# Reading a minibinder interface, mutation by mutation

We start with a helical minibinder of 93 residues, set against a type I restriction modification DNA specificity domain-containing protein from Bacillota. Every structure and binding change here is a computer prediction, not an observation.

The target: MSKLDDLIKEFCTNGVEYLKVKDIYTRLKGTSITAGKMKEIETKNGEIRIFAGGKTVINAKEDDIPNANITRVPAVLVQSRGVIDVIYFESPFTFKNEMWAYTHEKTTTVKYLYYVLKF

The starting binder: SFSDLENSKPGKDYRKARAKNLKAKKNGNKDEVVISSKEMLKAAAGLLFLAMKDLLKVEKENPKDKKKIKKADKNFDDIGEIKIAILRELASQ

Predicted structure:
Amino acid sequence: MSKLDDLIKEFCTNGVEYLKVKDIYTRLKGTSITAGKMKEIETKNGEIRIFAGGKTVINAKEDDIPNANITRVPAVLVQSRGVIDVIYFESPFTFKNEMWAYTHEKTTTVKYLYYVLKF
Amino acid sequence: SFSDLENSKPGKDYRKARAKNLKAKKNGNKDEVVISSKEMLKAAAGLLFLAMKDLLKVEKENPKDKKKIKKADKNFDDIGEIKIAILRELASQ
């Protein structure tokens, strides 16, 4: 059981049917990138959002992101360490591998995960 | 439909818990405010699941009826925002 399943149990178990996140949602692949590289490639005109946890978020051009795994569908991102944060995002993005991100073919089902987790 | 949500078990539980919450706030009964808020949260989580299922059904059965989809989507989002608001109020206690 993932830490995400534990989080859902803590906040949503009282009379709500529990969803097994890994059984319903697709886990997204992040990008291996350093904070130094992110600072180097950050640009206001970047079409890709990069989430790094710890409230670090930048924009960058896709071609500048080494070995990028870009997501172009709605998703929920979860900070996996430190202060828990839950983000719903619909525009093209990637994220550092210490975060988790999940999607589903139905946008409504992605939003449901967001509302279940957000506090 | 929204009427089906209101008449569901979670819908009825939410109305009951909200009435208790409002009375507890008027009476200054802080323990009952917390208890009833937790009951509201549980009911809202149930409503959220039912509203998701309703929206998915509306989208499947009425894919070109934008007005019907928008209404079901608004109901779903409203319940999601209510749940977040209850949780934030509880965290501030």

The binder presents its third and fourth helices to a largely helical patch of the target. From helix 3, Leu48, Phe49 and Met52 gather around the target's Tyr112, while Leu55, Leu56 and Glu59 meet its Thr108. Helix 4 runs past the target's Lys111 and Tyr115 toward Phe119. We compare each candidate with the baseline, the best design so far.

## 1. Lys42Tyr

With Lys42Tyr, predicted affinity holds steady. The binder's lysine in helix 3 rests against Asn14 in a target loop, and tyrosine does the same, so the ring finds no new partner.

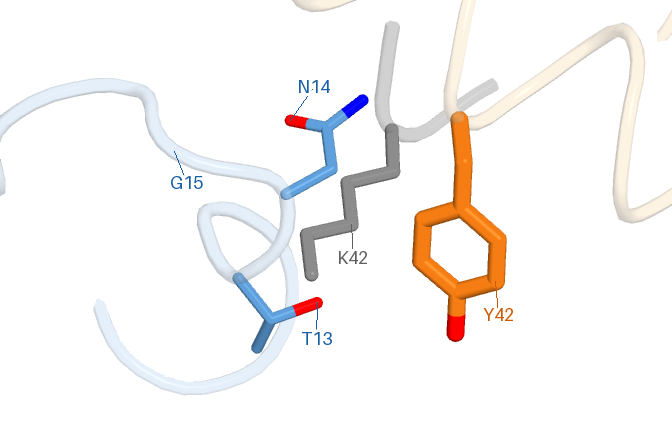
Lys42Tyr near target Thr13, Asn14 and Gly15, with the old side chain gray, the new one orange and the target blue. Here and below, any dashes link polar atoms that lie close in one sampled model; the description keeps to bonds found in a majority of the models.

## 2. Leu55Glu and Leu56Lys

Leu55Glu with Leu56Lys makes predicted affinity fall sharply. Both leucines lie against the target's Thr108, and Leu56 also touches its Lys106. The model cannot place this candidate reliably; perhaps charges suit this nonpolar contact poorly.

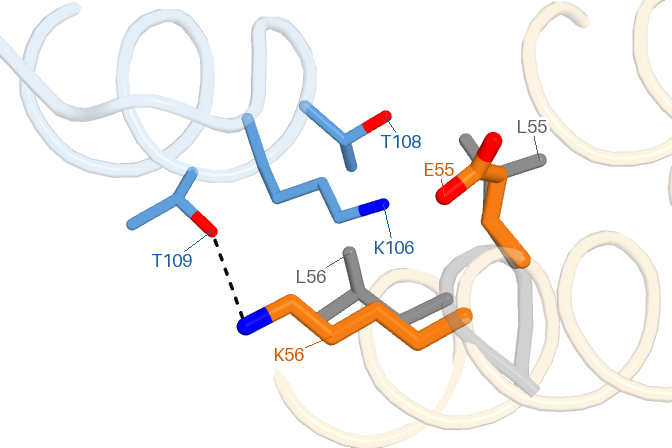
Leu55Glu and Leu56Lys beside target Lys106, Thr108 and Thr109.

## 3. Leu55Gly

Leu55Gly leaves predicted affinity about the same. Glycine gives up the contact with target Thr108, and the binder's Leu56 and Glu59 lose theirs too. Its Met52 now reaches that threonine, which may compensate.

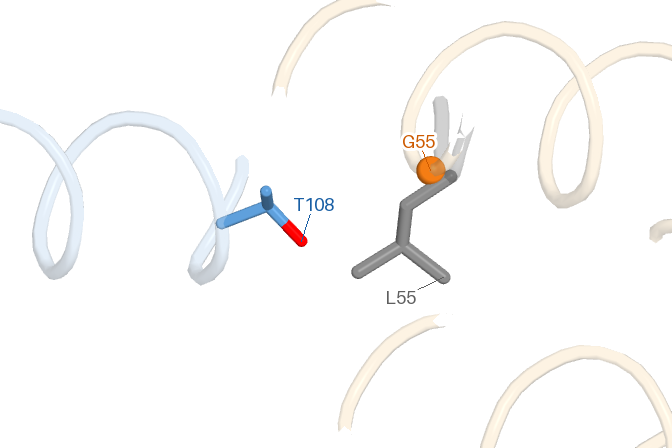
Leu55Gly beside target Thr108.

## 4. Leu55Tyr and Asp77Leu

Predicted affinity falls steeply for Leu55Tyr plus Asp77Leu. One mutation adds bulk by the target's Thr108. The other removes helix 4's aspartate, which forms a salt bridge with target Lys111 and a hydrogen bond to Tyr115. No dependable complex emerges, and either could be responsible.

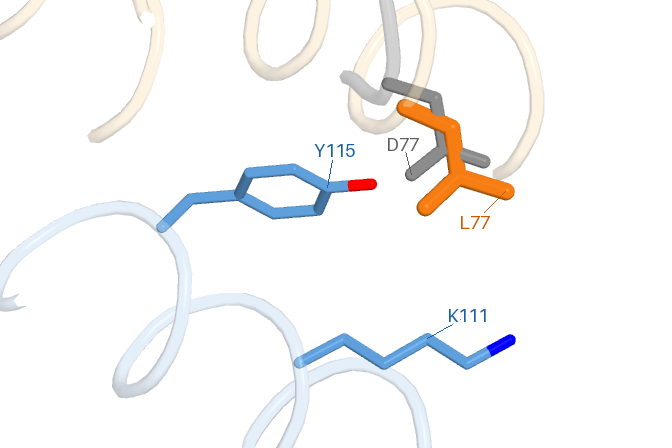
Asp77Leu beside target Lys111 and Tyr115.

## 5. Phe76Leu

Now Phe76Leu, and predicted affinity falls a long way. This helix 4 ring nestles among the target's Thr108, Lys111, Tyr112 and Tyr115. The mutant's placement is uncertain, but leucine is also hydrophobic, so the ring's size and flat shape probably matter.

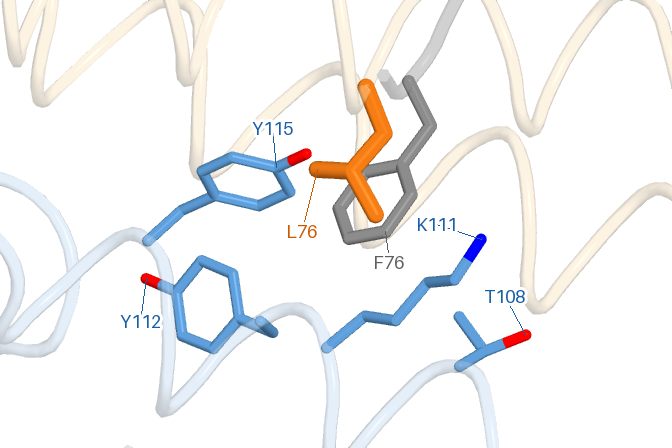
Phe76Leu among target Thr108, Lys111, Tyr112 and Tyr115.

## 6. Lys42Arg and Ala45His

Together, Lys42Arg and Ala45His make predicted affinity fall. In the baseline, Lys42 touches target Asn14 and Ala45 has no lasting partner. Histidine might crowd the space that alanine leaves, though without a trustworthy pose we cannot separate the mutations.

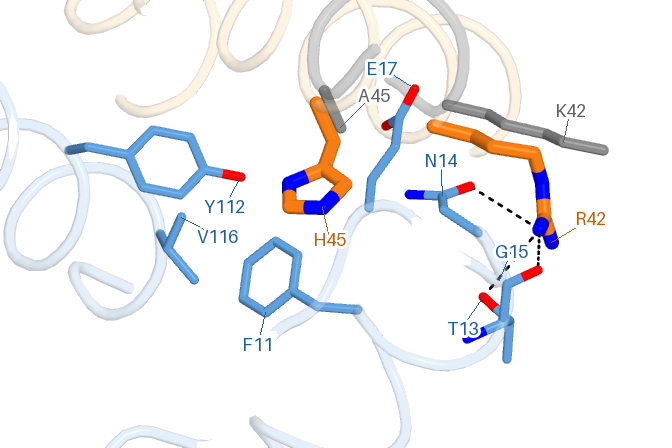
Lys42Arg and Ala45His near target residues including Phe11, Asn14, Tyr112 and Val116.

## 7. Met52Arg

For Met52Arg, predicted affinity falls. Methionine lays a flexible, nonpolar chain against the target's Tyr112. Arginine yields no convincing arrangement, plausibly because its charge is costly to bury there.

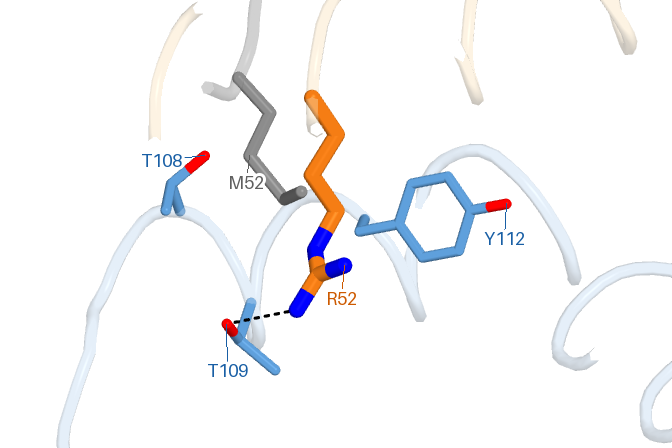
Met52Arg beside target Thr108, Thr109 and Tyr112.

## 8. Leu48Gln and Asp77Ser

Leu48Gln and Asp77Ser bring a large fall in predicted affinity. Leu48 spans the target's Tyr112 and Tyr115, and Asp77 pairs with its Lys111. The pose becomes unreliable, perhaps through losing hydrophobic cover, charge pairing or both.

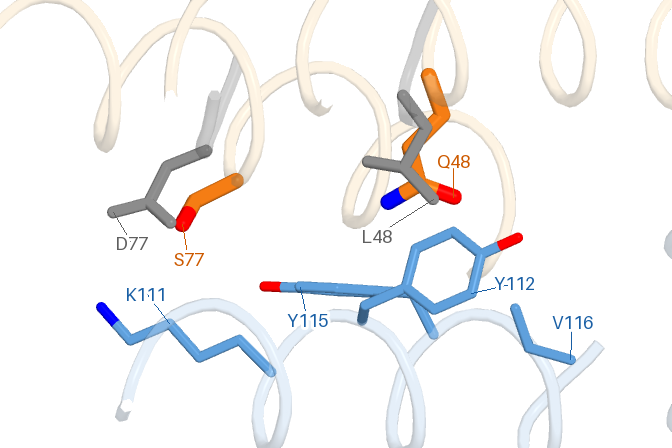
Leu48Gln and Asp77Ser near target Lys111, Tyr112, Tyr115 and Val116.

## 9. Lys42His and Glu59Ser

When Lys42His joins Glu59Ser, predicted affinity falls heavily. Lys42 touches target Asn14, and Glu59 hydrogen-bonds to target Thr108. Serine may be too short for that bond, but the bond also vanished in candidate 3 at no net cost. With no credible pose, the cause stays open.

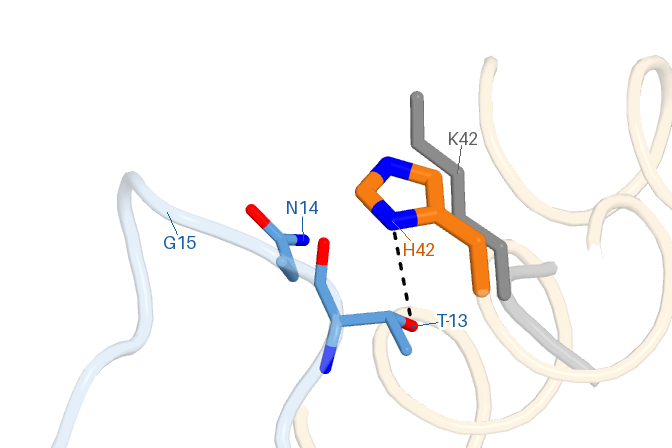
Lys42His near target Thr13, Asn14 and Gly15.

## 10. Phe49Tyr and Asp77Val

Predicted affinity hardly moves with Phe49Tyr and Asp77Val. The new ring still meets the target's Tyr112. Valine loses the salt bridge to Lys111 and only grazes Tyr115, which now hydrogen-bonds to the binder's Glu81 instead. So Asp77 is replaceable, at least in this combination.

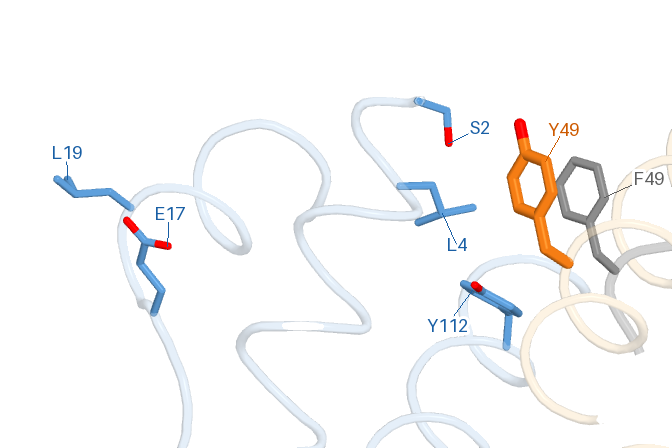
Phe49Tyr near target Ser2, Leu4, Glu17, Leu19 and Tyr112.

## 11. Lys42Ser

Lys42Ser has no appreciable effect on predicted affinity. Where lysine leans on target Asn14, serine just brushes Thr13 and Asn14. Since tyrosine is tolerated too, this contact seems to contribute little. We still have our starting baseline.

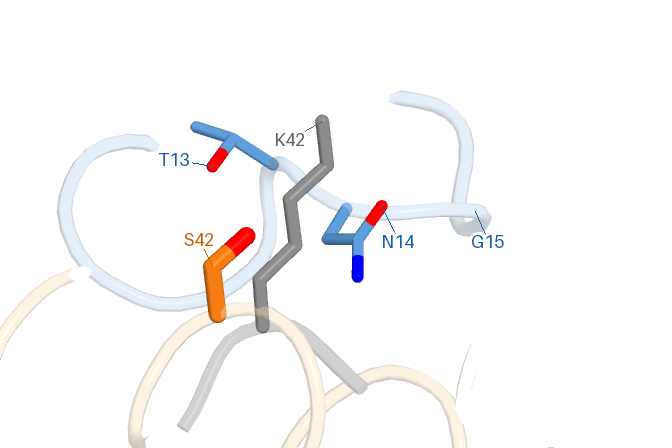
Lys42Ser near target Thr13, Asn14 and Gly15.

## 12. Leu87Lys

With Leu87Lys, predicted affinity rises. Leucine, late in helix 4, touches the target's Phe119; lysine keeps that contact and reaches Phe11 as well. Its long hydrocarbon stem can lie along aromatic rings while the charged tip stays wet, which may explain the gain. This becomes the baseline.

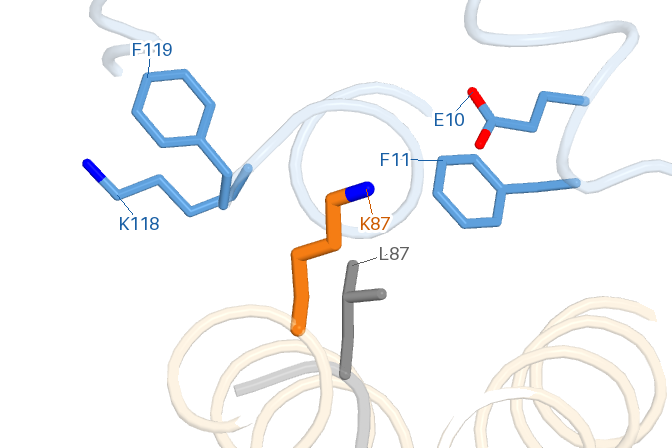
Leu87Lys near target Glu10, Phe11, Lys118 and Phe119.

## 13. Lys9Gln and Ile84Met

Combining Lys9Gln with Ile84Met makes predicted affinity fall sharply. Lys9, in helix 2, has no consistent target contact, whereas Ile84 sits against the target's Tyr115 and Lys118. That makes losing isoleucine's branched shape the likelier cause, though neither mutation is isolated and the pose is doubtful.

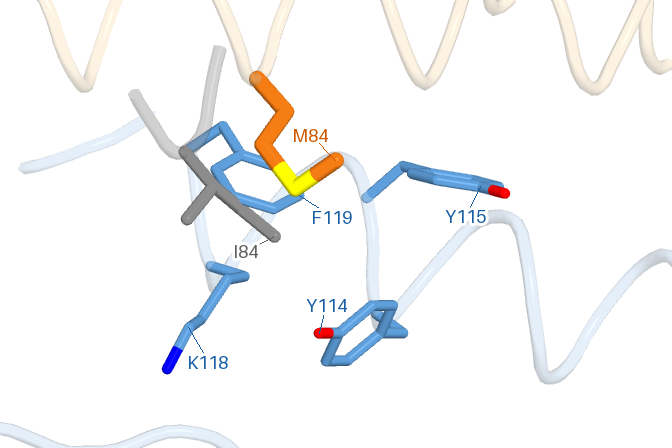
Ile84Met beside target Tyr114, Tyr115, Lys118 and Phe119.

## 14. Lys60Glu

Lys60Glu leaves predicted affinity essentially unchanged. Neither side chain at this helix 3 position engages the target, which fits the indifference to reversing its charge. The baseline keeps its lysine.

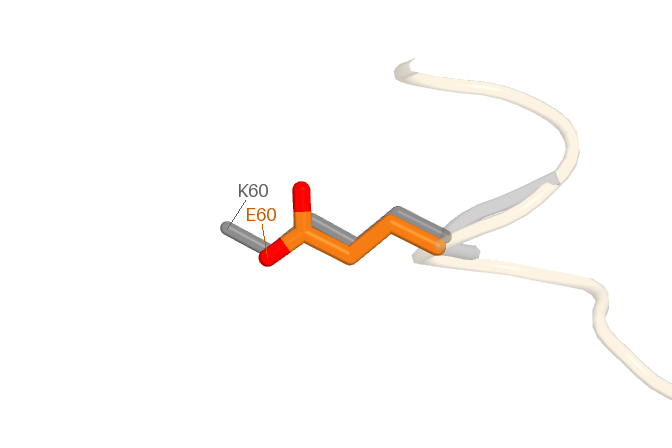
Lys60Glu, with no target residue close enough to draw.

## 15. Asp73Ser and Glu81Gln

Predicted affinity rises for Asp73Ser with Glu81Gln. Serine gives up a salt bridge to the target's Lys111, and glutamine skims Tyr115 just as glutamate did. These contacts do not explain the gain, and we cannot assign it to either mutation. Both, on helix 4, enter the baseline.

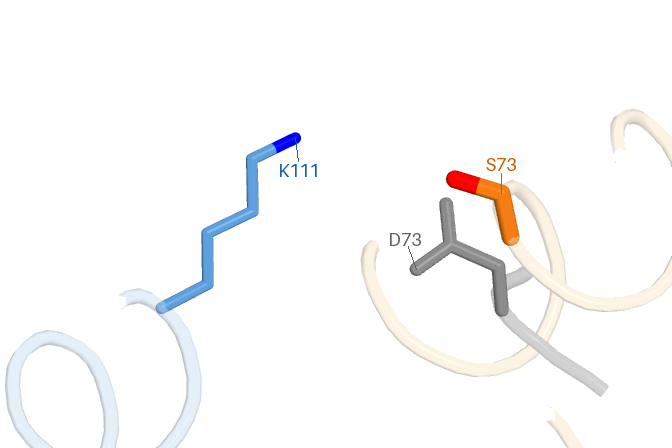
Asp73Ser beside target Lys111.

## 16. Phe76Met and Lys87Ser

Under Phe76Met and Lys87Ser, predicted affinity falls. Methionine keeps the target's Thr108 and Tyr112 but loses Lys111 and Tyr115; serine still touches Phe119. Helix 3 trades contacts too: Leu56 and Glu59 release target Thr108, while Leu48 gains Val116, Met52 gains Thr109 and Glu59 pairs with Lys106. Losing the ring fits candidate 5, though serine may share the cost.

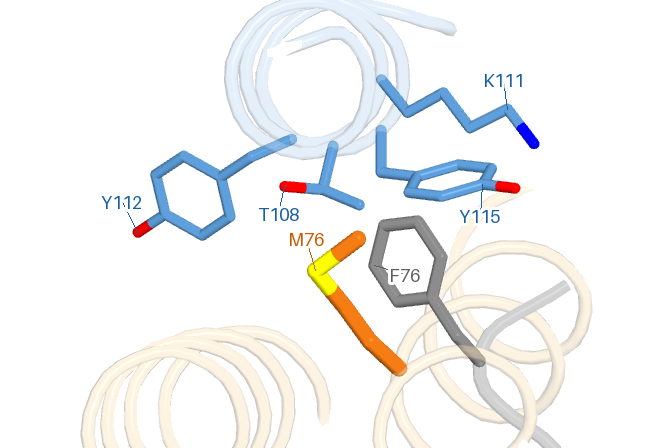
Phe76Met among target Thr108, Lys111, Tyr112 and Tyr115.

## 17. Lys60Glu and Lys83Tyr

Pair Lys60Glu with Lys83Tyr, and predicted affinity rises. Lys83, in helix 4, hydrogen-bonds to the backbone of target Tyr115 and Val116; tyrosine lays its ring against those residues instead. The binder's Lys87 now bonds to the backbone of Tyr115 and Lys118, so polar contact persists alongside new packing. Glu60 still has no partner and was neutral alone, pointing to tyrosine as the likely contributor. We carry both forward.

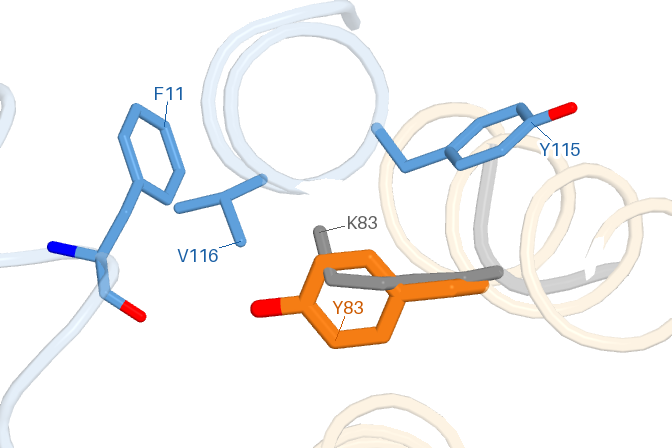
Lys83Tyr beside target Phe11, Tyr115 and Val116.

## 18. Leu55Phe and Asp77Pro

A steep fall in predicted affinity follows Leu55Phe and Asp77Pro. Phenylalanine adds bulk by target Thr108, and proline removes aspartate's bonds to Lys111 and Tyr115. Proline also lacks the backbone hydrogen a helix needs, so it may distort helix 4, but the model offers no firm pose to check.

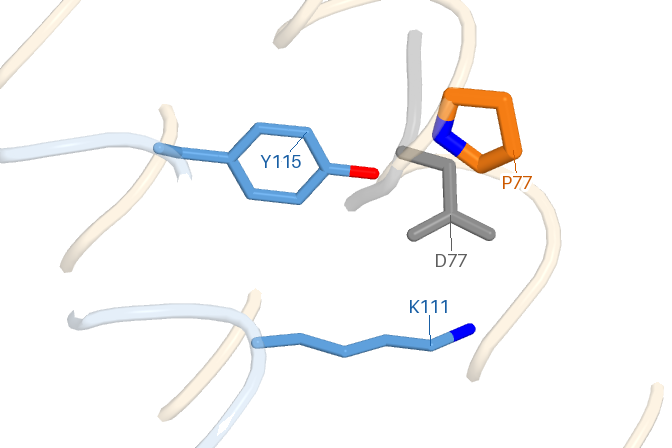
Asp77Pro, laid onto the earlier design's pose, beside target Lys111 and Tyr115.

## 19. Leu48Phe and Leu55Asn

With Leu48Phe and Leu55Asn, predicted affinity falls markedly. Phenylalanine retains the target's Tyr112 and Tyr115, and asparagine keeps Thr108 while adding a hydrogen bond to it. However, the binder's Tyr83 loses Tyr115 and Val116. The larger ring at 48 may displace it, though asparagine could also contribute.

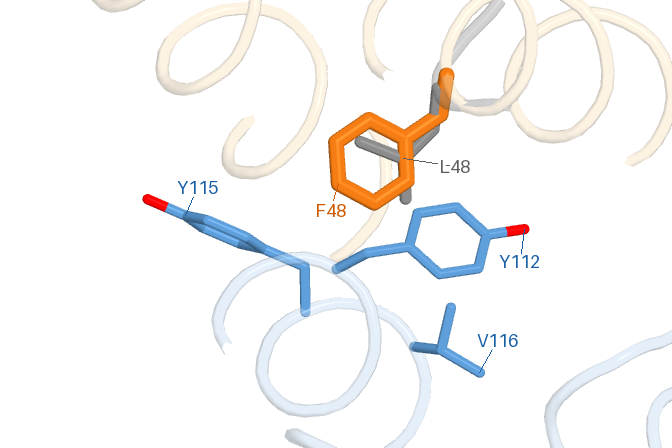
Leu48Phe beside target Tyr112, Tyr115 and Val116.

## What this target asks of a binder

The best design is candidate 17, carrying Lys60Glu, Asp73Ser, Glu81Gln, Lys83Tyr and Leu87Lys. Its interface is modelled confidently, and its predicted affinity is far above the start.

Its sequence: SFSDLENSKPGKDYRKARAKNLKAKKNGNKDEVVISSKEMLKAAAGLLFLAMKDLLKVEEENPKDKKKIKKASKNFDDIGQIYIAIKRELASQ

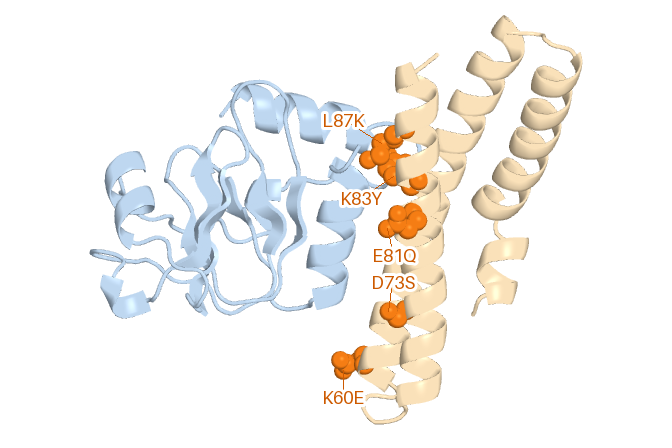
The final complex, with the target pale blue, the binder pale orange and side chains that differ from the start as orange spheres.

The predictions favor close-fitting nonpolar cover for the target's Tyr112 and Tyr115. On the binder, that means phenylalanine at 76, an aromatic ring at 49 and methionine at 52. Leucine at 48 and isoleucine at 84 also look worth keeping, although their replacements come only in pairs.

Toward the target's Val116 and Phe119, the predictions favor tyrosine at binder position 83 and lysine at 87, combining ring packing with backbone hydrogen bonds. Near Thr108, Leu55, Leu56 and Glu59 complete the interface, though glycine is tolerated at 55. Ser73 and Gln81 are favored as a pair, and individual salt bridges to target Lys111 appear dispensable. Binder position 42 accepts tyrosine or serine, and 60 takes either charge.

What the predictions discourage is giving up the ring at 76 or placing arginine at 52. With less certainty, they also argue against charges at 55 and 56 together, extra bulk at 45, 48 or 55, and proline within helix 4.